User: The target is a bacterial STAS domain-containing protein.
Target sequence: MSHIERKDGVVTMKPGVDIVASQCVGLKKEFLEIINSGEKKISIDLSETEMIDSSGIGLLISIRNSLANNGGGEIELIHLSDDLRQLFKVMRLDNHFTIR
Starting nanobody, numbered sequentially: QVQLQESGGGLVQAGGSLRLSCTASGRTSSIFIMGWFRQAPGKDREFVAAILWGLGNTDNAGSVKGRFTISRDNAKNTVYLQMNSLKPEDTAVYYCAAGESWSRGGYDSADYWGQGTQVTVSS

Expert: All structures and binding effects here are computed predictions, not experimental findings.

User: Nanobody W102, in CDR3, hydrogen-bonds to the backbone of target I52 and D83 and packs against D83, Q86 and L87. D108 has no steady contact. What does W102→Y with D108→R do to affinity?

Expert: Predicted affinity falls sharply, so the starting design remains the reference. No reliable pose emerges, and neither mutation can be blamed individually.

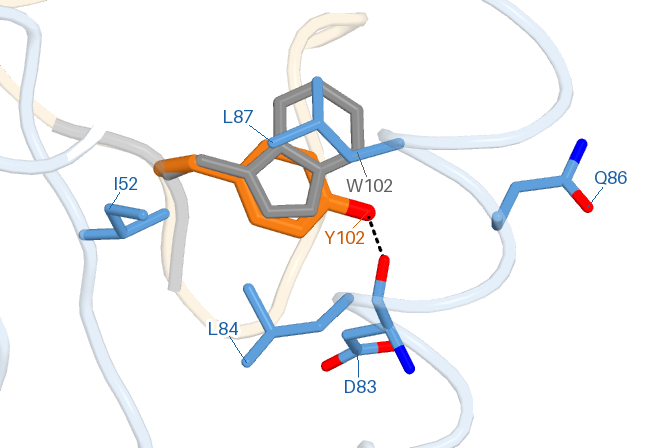
W102→Y near target I52, D83 and L87, with the old side chain gray, the new one orange and the target blue. Dashes in these pictures mark polar contacts in a single prediction; the description keeps to bonds found in a majority of the models.

User: Is W102→Y expected to increase affinity when paired with S103→G? S103 rests against target M51.

Expert: Yes, an increase is expected, and this variant becomes the reference. Y102 keeps both hydrogen bonds and the packing on target D83 and L87, while G103 grazes E50, M51, D83 and L84. Glycine may let the loop settle closer, though the mutations share the credit.

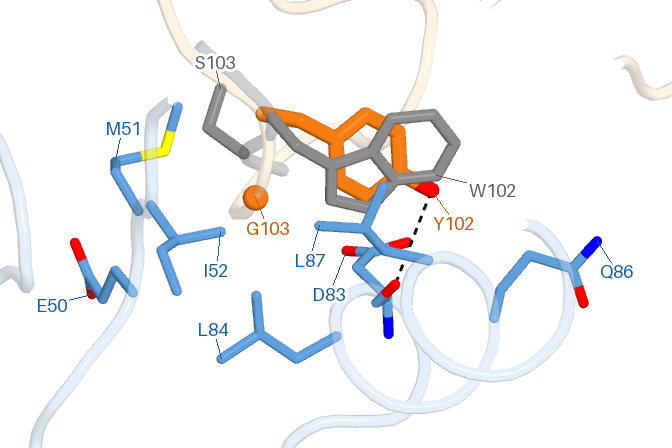
W102→Y and S103→G beside target M51, I52, D83 and L87.

User: G54, in CDR2, has no steady contact. Say whether G54→S, together with the reversion G103→S, hurts or helps binding.

Expert: It hurts badly in the model. S103 rests on target M51 again and S54 makes no lasting contact, while nanobody L52 loses target L87 and nanobody N57 loses V90. Either glycine may support the fit.

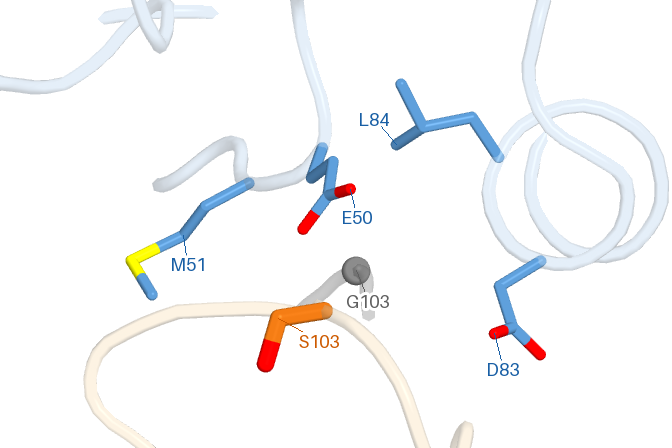
G103→S near target E50, M51, D83 and L84.

User: G103 only brushes the target. Is G103→M alone something I'd regret ordering?

Expert: Probably; predicted binding gets much worse, with no dependable pose. The space between target M51 and D83 may be too tight for methionine, or the loop may need glycine's flexibility.

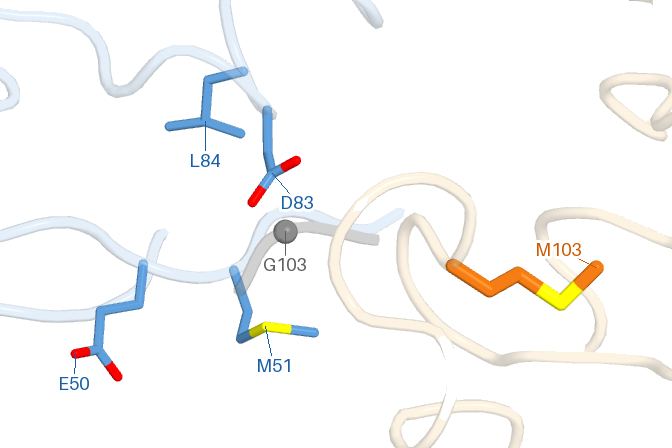
G103→M, laid onto the reference pose, near target E50, M51, D83 and L84.

User: Nanobody L52, in CDR2, packs against target L87 and M91. How does L52→I affect recognition?

Expert: Predicted recognition improves, making this the reference. The isoleucine keeps target M91 but gives up L87, and nanobody F32 now reaches M91 too. The different branching may let both side chains fit this hydrophobic patch better.

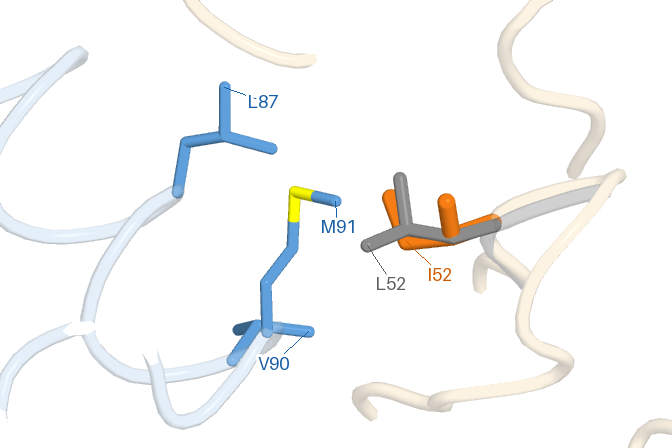
L52→I beside target L87, V90 and M91.

User: F32, in CDR1, covers target D53, S54, I57, L87 and M91. Nanobody N57 packs on V90 and M91 and hydrogen-bonds to V90's backbone. Does F32→K with N57→K tighten or loosen the modelled complex?

Expert: It loosens it greatly, leaving no credible pose. Two charges probably suit this largely hydrophobic surface poorly, though their effects cannot be separated.

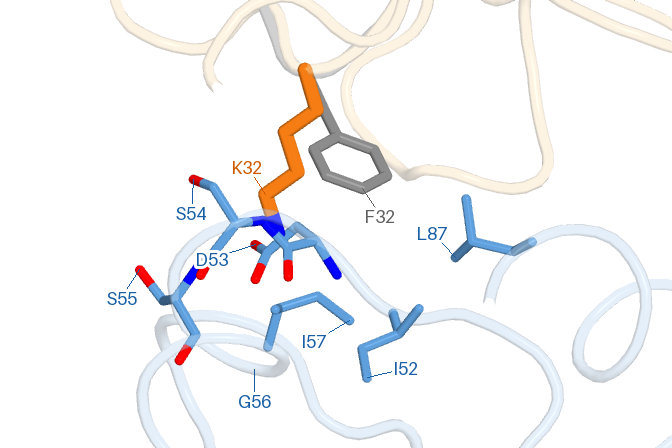
F32→K, laid onto the reference pose, near target D53, S54, I57 and L87.

User: G103 lightly touches target E50, M51, D83 and L84, and Y107 skims Q86 and V90. What does G103→Y with Y107→L do to affinity?

Expert: It reduces predicted affinity steeply, and the pose becomes uncertain. Crowding at 103 would fit the methionine result, but the leucine may also contribute.

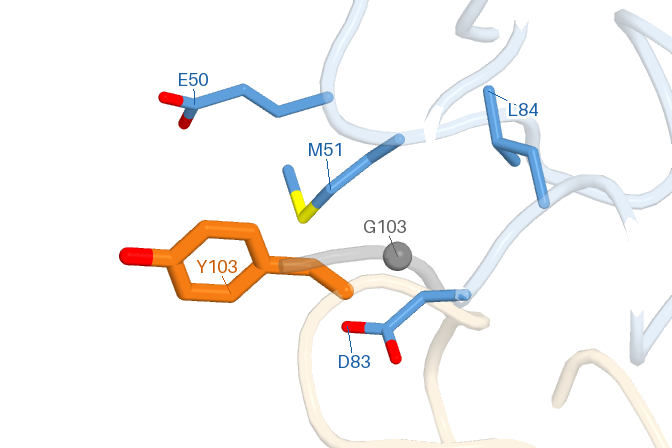
G103→Y near target E50, M51, D83 and L84.

User: Y102 pairs with target I52's backbone and packs on D83 and L87, while Y107 makes only glancing contact. Is Y102→F with Y107→F expected to increase affinity?

Expert: No; a large decrease is expected. F102 keeps those contacts and F107 packs on target Q86, so the contacts don't explain it. One or both hydroxyls may matter.

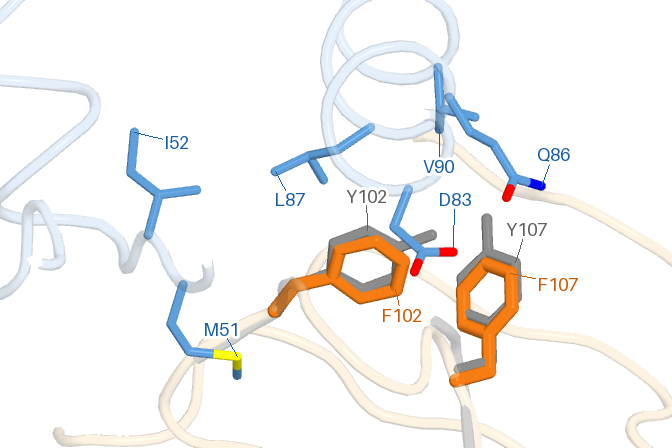
Y102→F and Y107→F near target I52, D83, Q86 and L87.

User: F32 spans the patch around target I57 and L87, E100 grazes D53, and Y107 skims Q86 and V90. Do F32→V, E100→R and Y107→Q together hurt or help?

Expert: They hurt predicted binding severely, and no clear pose remains. Valine probably cannot cover what the phenyl ring does, but it is only one of three changes.

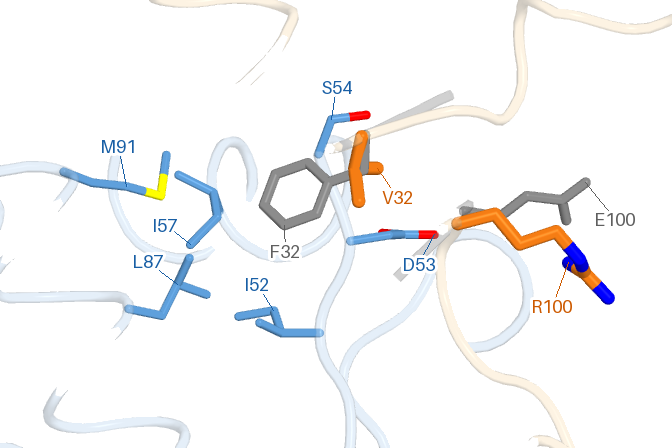
F32→V and E100→R, laid onto the reference pose, near target D53, S54, I57 and L87.

User: The backbone of G106, in CDR3, hydrogen-bonds to target D83. Would I regret ordering G106→Y?

Expert: Probably; computed binding is far worse, without a trustworthy pose. In this reference, a side chain may disturb the loop shape that makes that bond.

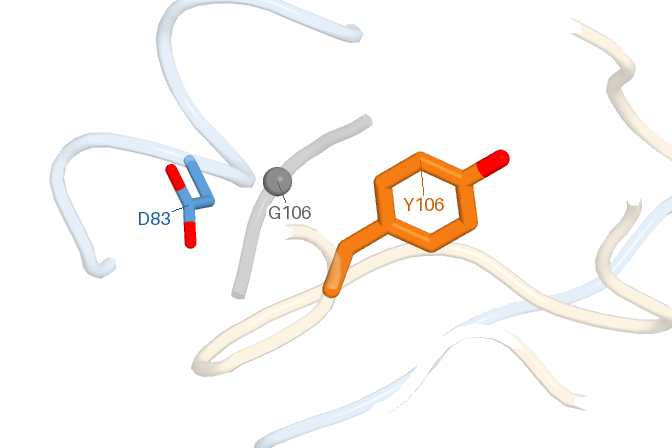
G106→Y near target D83.

User: How does the smaller G106→S, at that same contact with D83, affect recognition?

Expert: Predicted recognition suffers heavily, again without a settled pose. That suggests backbone geometry matters more than bulk in the loop as it stands.

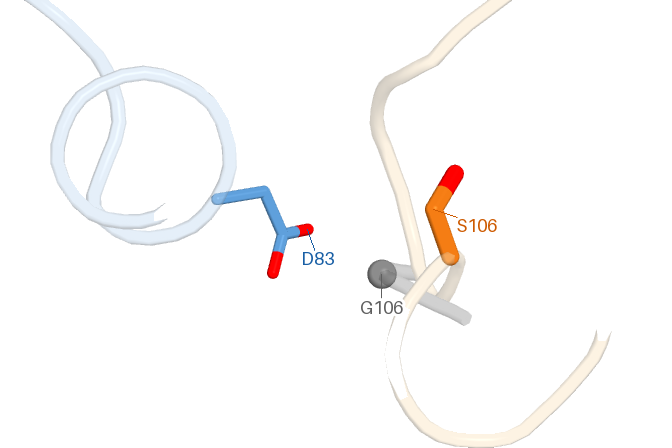
G106→S near target D83.

User: L55, in CDR2, just reaches target M91, G99 has no steady contact, and G106 bonds to D83. Do L55→F, G99→F and G106→Y together tighten or loosen the modelled complex?

Expert: They tighten it, and this variant becomes the reference. F55 packs on target I57 and M91, F99 has no stable contact, and Y106 trades the D83 bond for a light touch on V90. Nanobody R104 gains packing on M51 but loses a backbone bond to E50, and nanobody D59 loses its bond to Q86. Since G106→Y fares badly alone, better hydrophobic coverage by F55 or a reshaping of CDR3 by F99 may compensate.

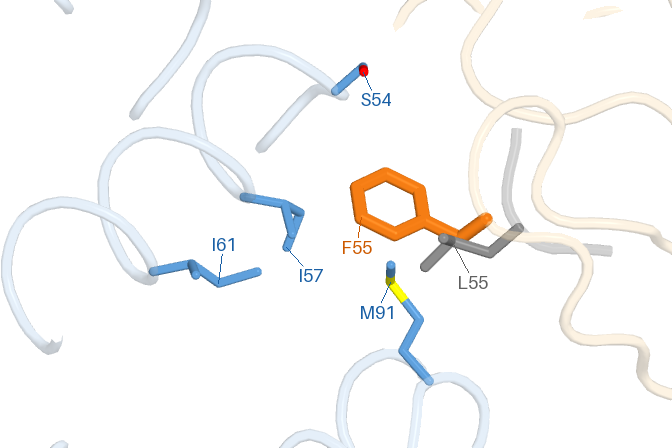
L55→F beside target S54, I57, I61 and M91.

User: Nanobody N57 bonds to target V90's backbone, T58 brushes V90, and G103 lies lightly against E50, M51, S81, D83 and L84. What do N57→L, T58→A and G103→S do to affinity?

Expert: Predicted affinity drops sharply, with no convincing pose. Leucine cannot make asparagine's side-chain hydrogen bonds, and serine may crowd position 103; either could be responsible, as could the alanine.

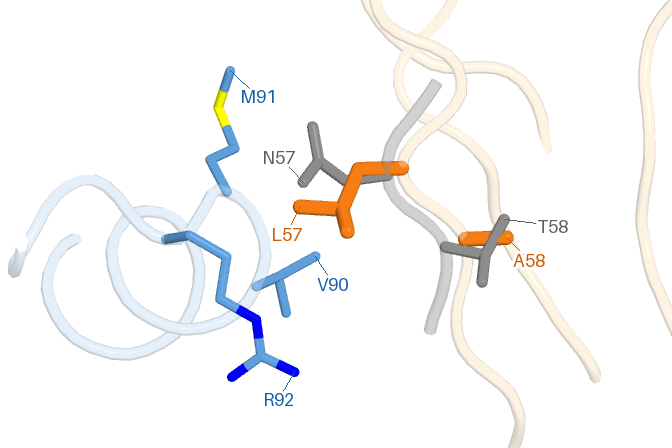
N57→L and T58→A, laid onto the reference pose, near target V90, M91 and R92.

User: Nanobody D59 packs against target V90. Is D59→L expected to increase affinity?

Expert: No; a large decrease is expected, and the pose is no longer reliable. Leucine might seem a natural partner for valine, but this spot near target Q86 may favor a short, polar side chain.

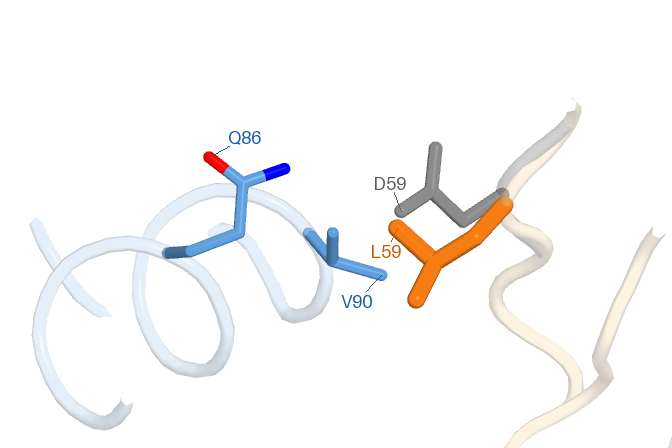
D59→L, laid onto the reference pose, near target Q86 and V90.

User: In CDR3, E100 grazes target D53 and S109 grazes M51. Does E100→K with S109→Y hurt or help?

Expert: It hurts predicted binding. K100 still only grazes D53, forming no salt bridge, and Y109 has no steady contact. These small contact changes don't account for the decline.

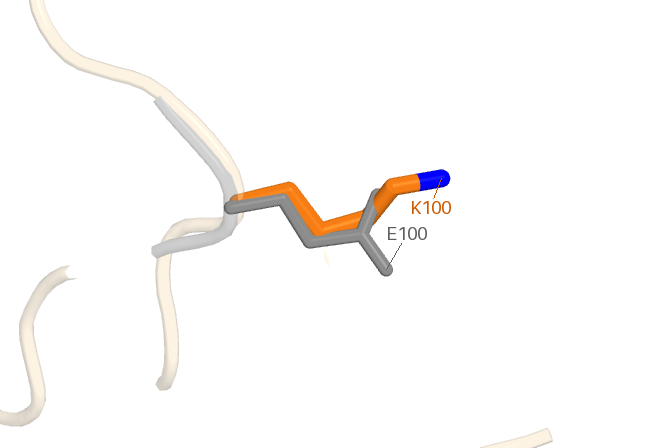
E100→K, with no target residue close enough to be drawn.

User: F55 packs on target I57 and M91, S101 on M51 and D53, and Y102 on D83 and L87. Would I regret ordering F55→L, S101→G and Y102→V together?

Expert: Probably; predicted binding gets much worse. L55 touches target I57 and I61 but not M91, G101 makes only faint contacts, and V102 keeps the backbone bond to I52 and the packing on L87 but loses D83. Nanobody N57 also lets go of V90. The smaller side chains likely leave the interface underfilled.

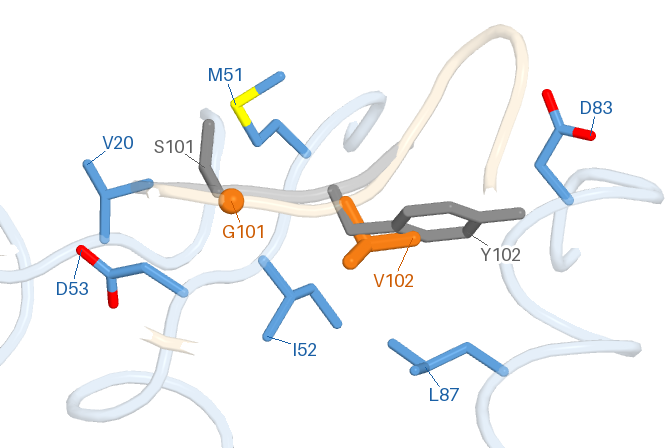
Y102→V and S101→G near target M51, I52, D53, D83 and L87.

User: Which design is best overall?

Expert: The one carrying L52→I, L55→F, G99→F, W102→Y, S103→G and G106→Y. It is predicted to bind far better than the start, with a confidently modelled interface.
Final sequence: QVQLQESGGGLVQAGGSLRLSCTASGRTSSIFIMGWFRQAPGKDREFVAAIIWGFGNTDNAGSVKGRFTISRDNAKNTVYLQMNSLKPEDTAVYYCAAFESYGRGYYDSADYWGQGTQVTVSS

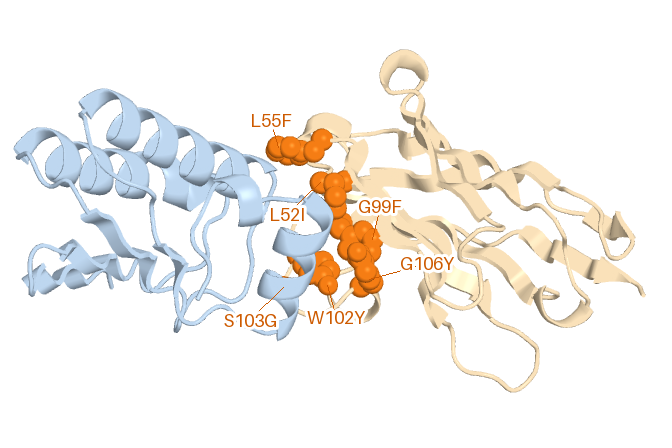
The final complex, with the target pale blue, the nanobody pale orange and the mutated side chains as orange spheres.

User: What does this target want from a binder?

Expert: The predictions favor hydrophobic cover for the target's helical patch of I57, L87, V90 and M91, supplied by nanobody F32, I52 and F55. Beside it, they favor polar side chains at nanobody 57 and 59, with asparagine bonding to target V90's backbone and aspartate resting against V90.

In CDR3, they favor tyrosine at 102, pairing with target I52's backbone and packing on D83 and L87, followed by glycine at 103. Nanobody S101 packs on target M51 and D53, R104 forms a salt bridge with E50, and G105's backbone bonds to D83, though the last two are never varied.

They argue against bulk at 103, leucine at 59, and changing G106 without accompanying mutations. Lysine or valine at 32, replacing N57 and removing the tyrosine hydroxyls at 102 and 107 also look unfavorable, but that evidence comes only from combined mutations.